The target is the DNA mimic protein DMP19 C-terminal domain-containing protein from Bacillales.

Target sequence: MKPTMNRKDLLTKDDIWNAVISVVCACDLPTTDSILGEAFIAFHYYSELESGGHETLLSWTESYSKEHGIERYLNELITALEKIGAHDYAMIERKYGHEMWNVYIALENDASQEEEFYKVIEKADGEYYQLDGKLEQLVEAYFIKIHTDLIDVVDD

Starting minibinder sequence: MRHERLRRRFKEERGVESPEDLVDFLLRRFRRILRSSDILDDPPIYEYFEELVEHYLPRVFGV

Here is the predicted structure of the unmutated complex.
Amino acid sequence: MKPTMNRKDLLTKDDIWNAVISVVCACDLPTTDSILGEAFIAFHYYSELESGGHETLLSWTESYSKEHGIERYLNELITALEKIGAHDYAMIERKYGHEMWNVYIALENDASQEEEFYKVIEKADGEYYQLDGKLEQLVEAYFIKIHTDLIDVVDD
Amino acid sequence: MRHERLRRRFKEERGVESPEDLVDFLLRRFRRILRSSDILDDPPIYEYFEELVEHYLPRVFGV
Repeated sequence: MKPTMNRKDLLTKDDIWNAVISVVCACDLPTTDSILGEAFIAFHYYSELESGGHETLLSWTESYSKEHGIERYLNELITALEKIGAHDYAMIERKYGHEMWNVYIALENDASQEEEFYKVIEKADGEYYQLDGKLEQLVEAYFIKIHTDLIDVVDD
Repeated sequence: MRHERLRRRFKEERGVESPEDLVDFLLRRFRRILRSSDILDDPPIYEYFEELVEHYLPRVFGV
């Protein structure tokens, strides 16, 4: 059920940004609402990449990817990134996503894989950081575009 | 062990040496993301923050 918010509380880009974050933080996953699911994926990707890079993203998505397969996760992530216009970010995940996962999983049973793991992580993180803030702008524009699909906006 | 690797990364790259440091790190993360609100003023965001603590705490400290 969509939350209700007064238009006076959604006047600025910053208002909308925080409001959509609140909605995605409240959502129960998995969801049948594709907009909500894609908004969560975009927010979570942005949040983890700004914090701990691809390693923390892998840590968070490990259970999902073990249960459903890395292909399903990567397809969902790449679809969300493409939908918000984050084509360069989607390319990073196409390029490195499978390799990062394969070495991440191999590392559970073979500590000698640690050097190879951080080698691929550093390449992917390096390409992410070279895009220098573009992701936040794209996620913001998307949140502005879709917030009325996630929030019932009412007038006093 | 998995928590040993992640513990070293948080310590070396984020200065996280205790559970309290981890909580402070995660709070600062949300301060950088949120744009004019306190995490404590929004229950869904606070609950998500608690899920992050529950995720990282055992993975960093093994408890």

All structures and binding outcomes here are computed predictions, not measurements.

## Variant 1

What happens when the binder takes Arg9Ile in helix 1 and Ile33Met in helix 2?

Prediction: It binds about as well as the starting design, which remains the current lead. Ile9 gives up arginine's salt bridge to target Glu55 and touches Gly52 instead. The longer Met33 keeps its backbone hydrogen bond to target Trp17 and adds contact with Phe43 and Tyr46, perhaps offsetting that loss.

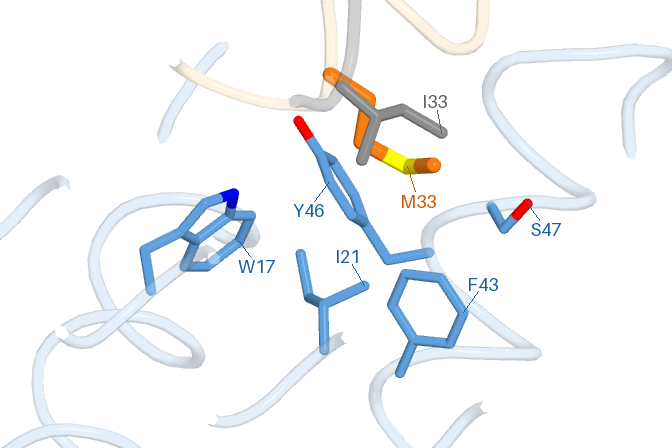
Ile33Met near target Trp17, Phe43, Tyr46 and Ser47, with the old side chain gray, the new one orange and target residues blue. Only one of the repeated predictions is pictured each time, with dashes for its possible hydrogen bonds; only those that persist from model to model count as bonds in the text.

## Variant 2

How does the binder fare with Arg29Tyr in helix 2 and Arg35Leu in the following loop?

Prediction: It binds worse. Leu35 still rests against target Asp14 and Trp17, but cannot make arginine's salt bridges to Asp14, Glu136 and Glu140. Tyr29 loses hydrogen bonds to target Ser47 and Ser51. Either loss could contribute.

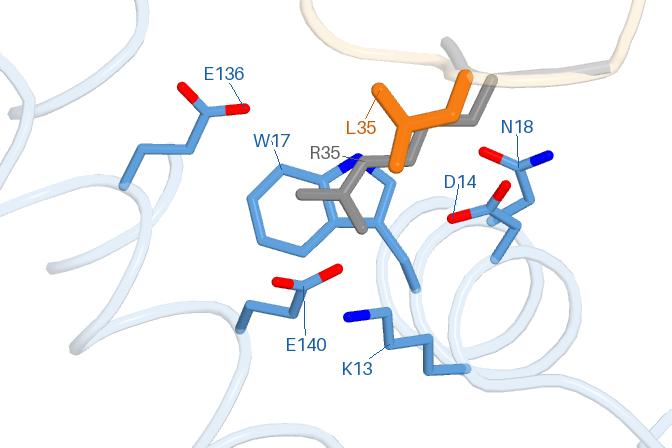
Arg35Leu beside target Asp14, Trp17, Glu136 and Glu140.

## Variant 3

What if Ile33Met is paired with Pro44Ala in helix 3?

Prediction: This pair binds worse. Met33 makes the same contacts as in variant 1, and Ala44 touches target Cys25 and Ala26 as proline did. The contacts offer little explanation, though proline's rigidity may help shape the start of the helix.

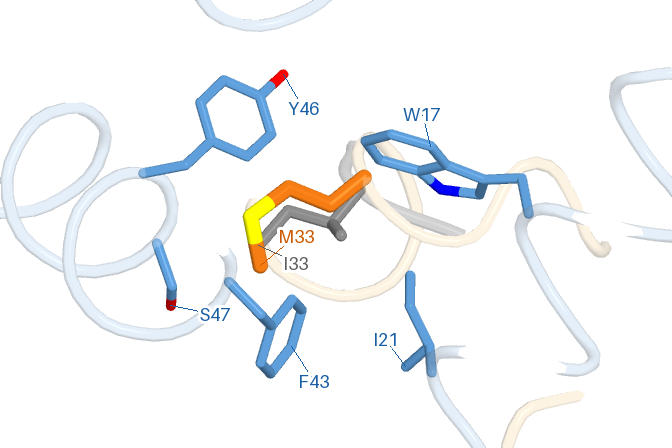
Ile33Met among target Trp17, Phe43, Tyr46 and Ser47.

## Variant 4

What do Tyr48Arg and Tyr56Leu, both in helix 3, do?

Prediction: Binding is far worse. Arg48 hydrogen bonds to the backbone of target Cys25 but loses the ring's contact with Phe43, and this largely nonpolar patch probably suits a charge poorly. Leu56 still touches target Thr56 but has no hydroxyl to bond with Glu48.

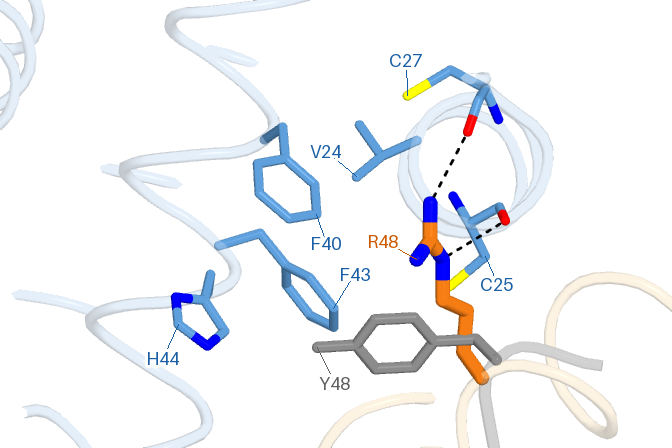
Tyr48Arg near target Cys25, Phe40, Phe43 and His44.

## Variant 5

What follows from Ile45Gln and Tyr48Ser in helix 3?

Prediction: The variant binds far worse, and cannot be placed reliably on the target. In the current lead, Ile45 and Tyr48 cover target Ile21, Ser22, Cys25 and Phe43. Polar replacements plausibly remove hydrophobic packing, but the new contacts are unknown.

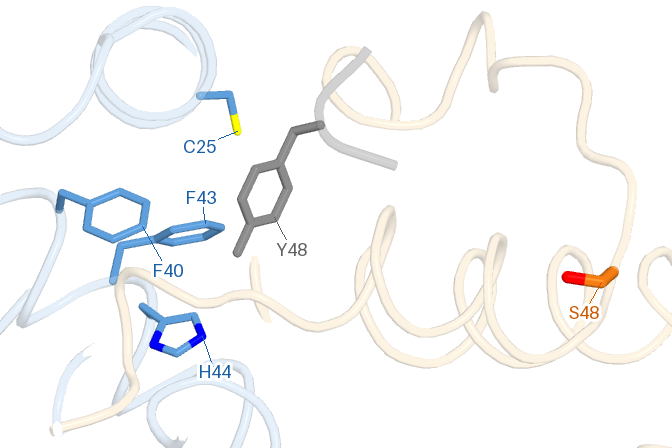
Tyr48Ser near target Cys25 and Phe43, with the variant laid onto the earlier design's pose.

## Variant 6

What is the effect of Glu13Asn in helix 1 with Leu52Lys in helix 3?

Prediction: The design binds better and becomes the current lead, carrying both changes forward. Lys52 keeps leucine's contact with target Trp60 and adds a salt bridge to Glu48, a good match for a long carbon chain with a positive tip. Binder Arg9 also gains a salt bridge to target Glu122. Position 13 makes no lasting contact either way, although removing its negative charge could help near this acidic target.

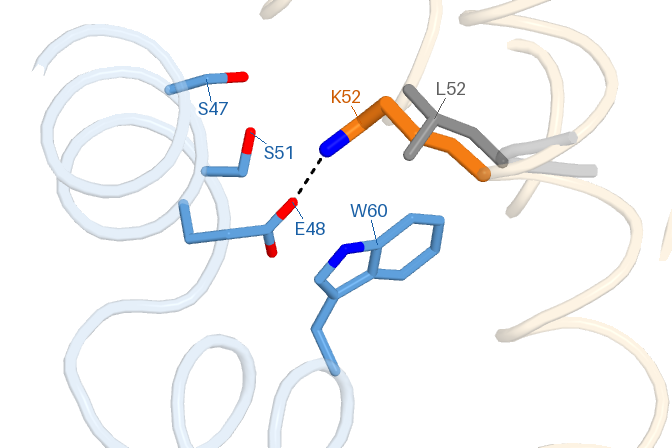
Leu52Lys beside target Glu48 and Trp60.

## Variant 7

How do Arg2Glu in helix 1 and Phe30Ile in helix 2 affect binding?

Prediction: Binding is better, and both changes enter the current lead. Arg2 had only grazed target Glu108, while Glu2 hydrogen bonds to Tyr104 despite lying near the negative Glu62. Ile30 loses phenylalanine's contact with target Phe43. Meanwhile, binder Tyr48 gains a hydrogen bond to target Ser47 and contact with Trp60, so the benefit may be indirect.

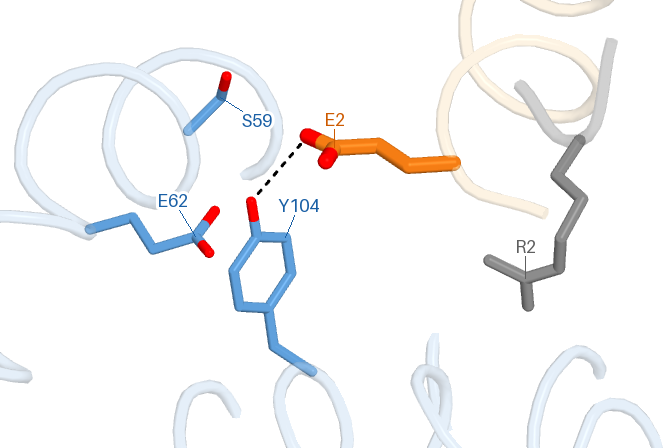
Arg2Glu near target Glu62 and Tyr104, with the old binder laid onto the new pose.

## Variant 8

What comes of the loop changes Arg35Tyr and Asp42Gly?

Prediction: The result binds far worse. Tyr35 stays against target Asp14 and Trp17, but a hydrogen bond to Glu136 replaces the salt bridges to the acidic cluster. Gly42 loses aspartate's hydrogen bond to target Ser22 and may also loosen the loop.

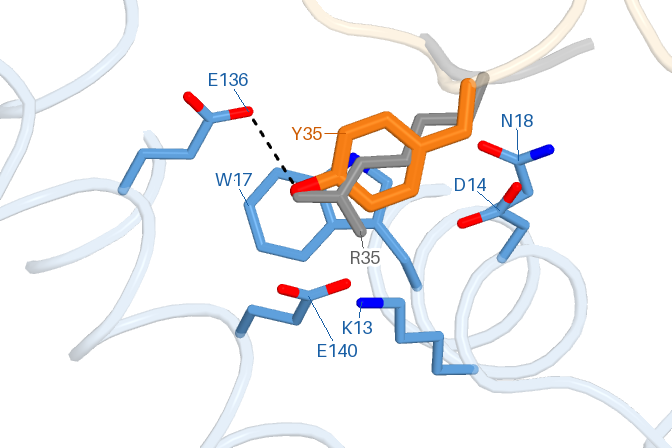
Arg35Tyr beside target Asp14, Trp17, Glu136 and Glu140.

## Variant 9

What about Leu6Met in helix 1 with Tyr56His in helix 3?

Prediction: Binding is about the same, and the current lead stays. Met6 lies against target Glu55 as leucine did. His56 loses contact with target Trp60 and a bond to the Thr56 backbone, but keeps the hydrogen bond to Glu48. A ring that donates this bond may be enough.

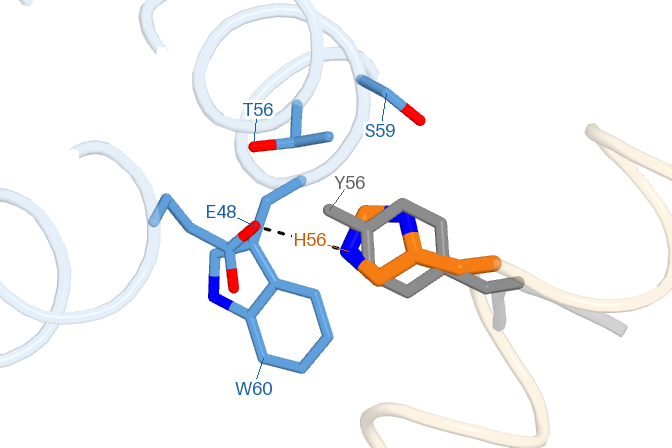
Tyr56His near target Glu48, Thr56 and Trp60.

## Variant 10

What happens with Arg29Lys in helix 2 and Ile39Ala in the loop?

Prediction: This variant binds better, so the current lead takes both changes. Lys29 preserves the positive charge and the hydrogen bond to the backbone of target Glu50, and now nestles against Glu50 and Ser51. Ala39 gives up most of isoleucine's contact with target Asn18. A closer fit at position 29 is a plausible cause, though neither change is tried alone.

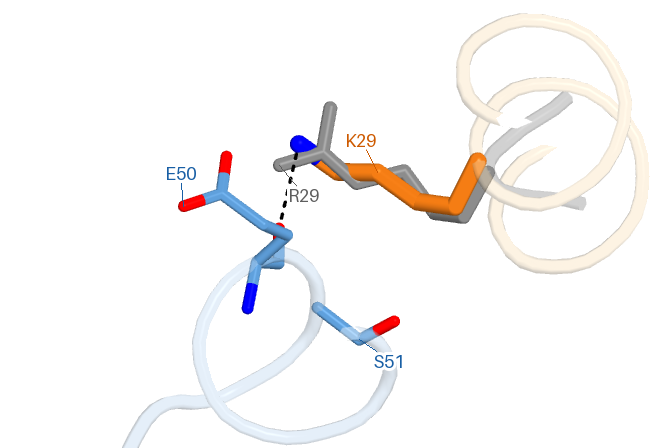
Arg29Lys beside target Glu50 and Ser51.

## Variant 11

How does helix 3 respond to His55Lys and Tyr56Gln?

Prediction: The design binds far worse. Lys55 still touches target Trp60 but loses histidine's hydrogen bonds to Ser59. Gln56 loses the bond to target Glu48 and only brushes Thr56 and Trp60. Flexible chains seem poor substitutes for these rings.

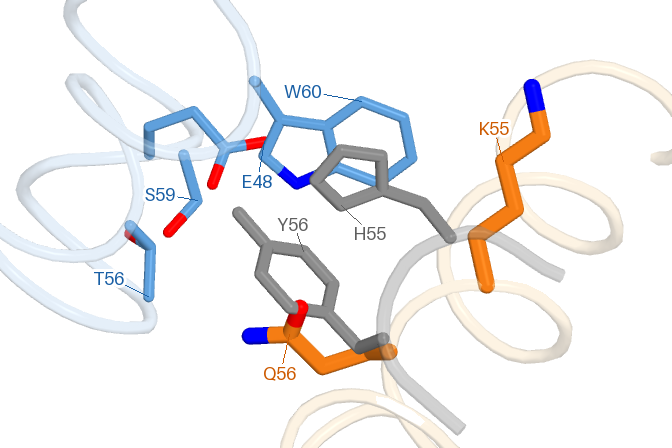
Tyr56Gln and His55Lys near target Glu48, Thr56, Ser59 and Trp60.

## Variant 12

What do Ile33Val in helix 2 and Arg59Glu in helix 3 bring?

Prediction: Together they make binding far worse. The shorter Val33 trades contact with target Ser47 for Phe43, and binder Ser36 loses its hydrogen bond to target Asn18. Position 59 hardly reaches target Ser59 before or after. These shifts do not readily explain so large a drop, though the charge reversal may matter.

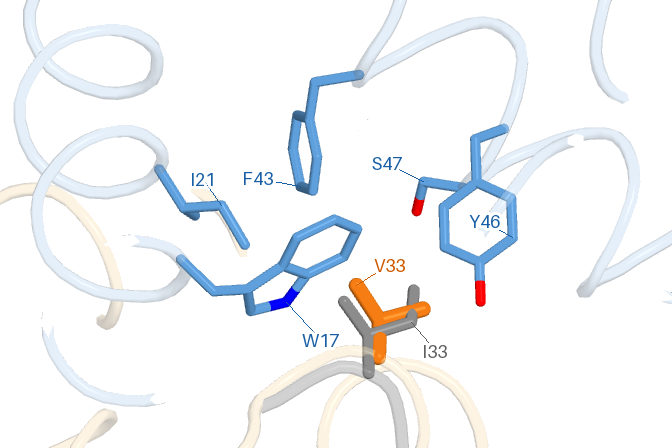
Ile33Val among target Trp17, Phe43, Tyr46 and Ser47.

## Variant 13

What if Arg59Glu comes with Phe25Tyr in helix 2?

Prediction: The combination binds worse. Tyr25 replaces phenylalanine's packing against target Ser51 with a hydrogen bond to its backbone. Glu59 now sits near target Glu62, where repulsion between the negative charges could be costly.

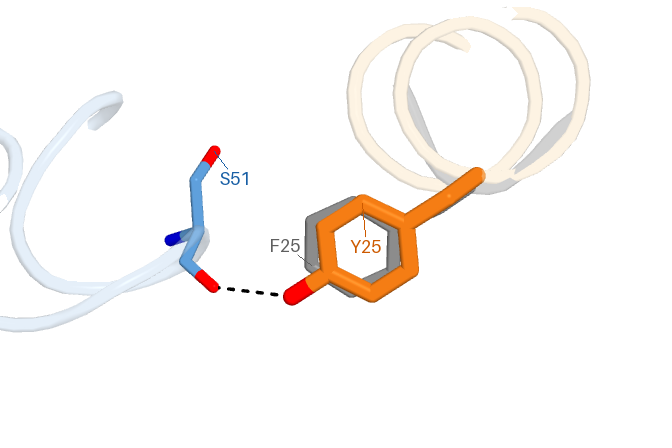
Phe25Tyr beside target Ser51.

## Variant 14

How does Ile33Val fare alongside Leu6Arg in helix 1?

Prediction: Binding is worse. Val33 again exchanges target Ser47 for Phe43. Arg6 leaves target Glu55 for Leu107, while binder Arg5 loses its salt bridge to Glu55 and its packing with Leu107 and Tyr118. The new arginine may be crowding its neighbor.

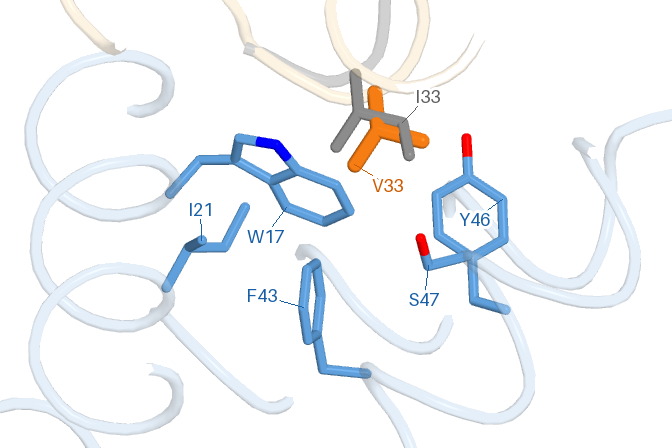
Ile33Val near target Trp17, Phe43, Tyr46 and Ser47.

## Variant 15

What results from Arg35Ile and Ser36Arg in the loop?

Prediction: The variant binds worse. Ile35 keeps only its contact with target Trp17, losing the salt bridges to Asp14, Glu136 and Glu140. Arg36 pairs with target Asp15 but drops serine's hydrogen bond to Asn18. Moving the charge along by one residue apparently does not make up for leaving the acidic cluster.

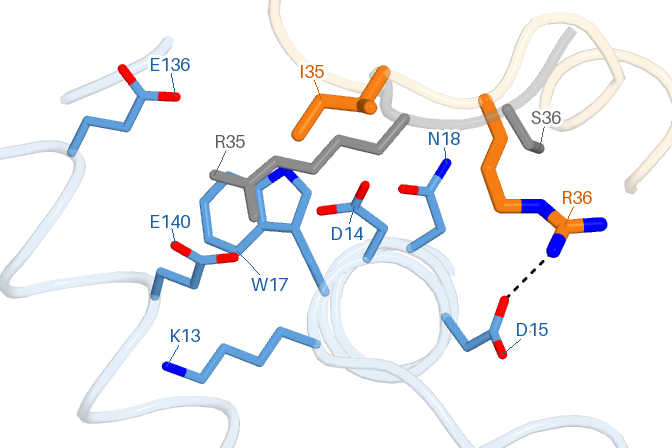
Arg35Ile and Ser36Arg near target Asp14, Asp15, Trp17, Asn18, Glu136 and Glu140.

## Variant 16

What happens when Arg5Glu in helix 1 joins Phe25Tyr?

Prediction: Binding hardly changes, and the current lead stays. Glu5 turns a salt bridge with target Glu55 into a meeting of like charges, yet still lies against Leu107, Glu114 and Tyr118. Tyr25 again bonds to the backbone of target Ser51. Binder His3 gains contact with target Tyr104 and a hydrogen bond to Glu108, which may compensate.

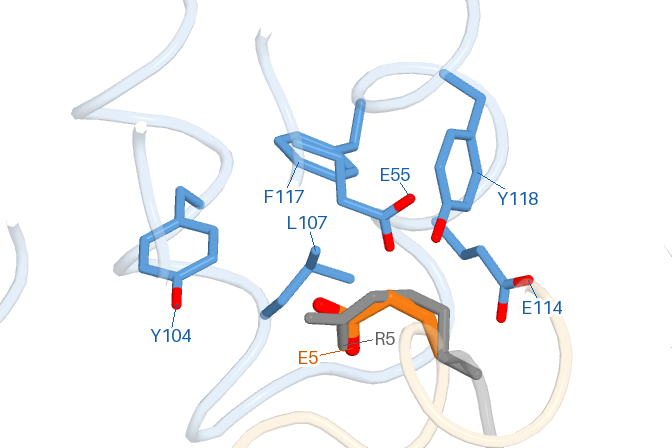
Arg5Glu near target Glu55, Leu107, Glu114 and Tyr118.

## The overall best design

Variant 10 is the best, carrying Arg2Glu, Glu13Asn, Arg29Lys, Phe30Ile, Ile39Ala and Leu52Lys. It is predicted to bind far better than the starting design, and its interface is modelled with confidence.

Final sequence: MEHERLRRRFKENRGVESPEDLVDFLLRKIRRILRSSDALDDPPIYEYFEEKVEHYLPRVFGV

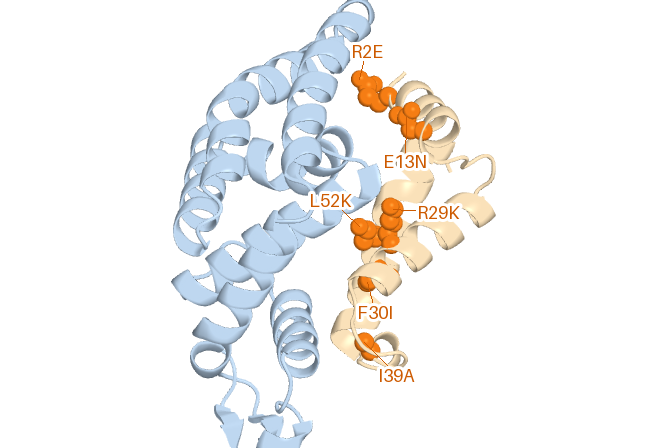
The whole final complex, with the target pale blue, the binder pale orange and side chains that differ from the start as orange spheres.

## What this target wants

Because changes came in pairs, preferences at single positions are inferences.

The predictions favor positive side chains that reach the target's acidic groups: binder Arg35 at Asp14, Glu136 and Glu140, Lys52 at Glu48, and Lys29 along Glu50. Binder Arg5 and Arg9 also pair with target Glu55, but each can be replaced with little net effect in the combinations tried.

They also favor bulky side chains along binder helix 3: hydrophobic Ile45 on target Ile21, aromatic Tyr48 on Cys25, Phe43 and Trp60, and hydrogen-bonding rings at 55 and 56, facing Ser59 and Glu48 respectively. At 56, tyrosine or histidine appears to serve. At 33, isoleucine suits the surface by target Trp17 and Tyr46, and methionine may be tolerated.

The predictions argue against uncharged residues at binder position 35, losing the rings at 48, 55 or 56, valine at 33 and glutamate at 59. With less evidence, they also favor keeping Leu6 or a similar nonpolar residue, along with Asp42 and Pro44.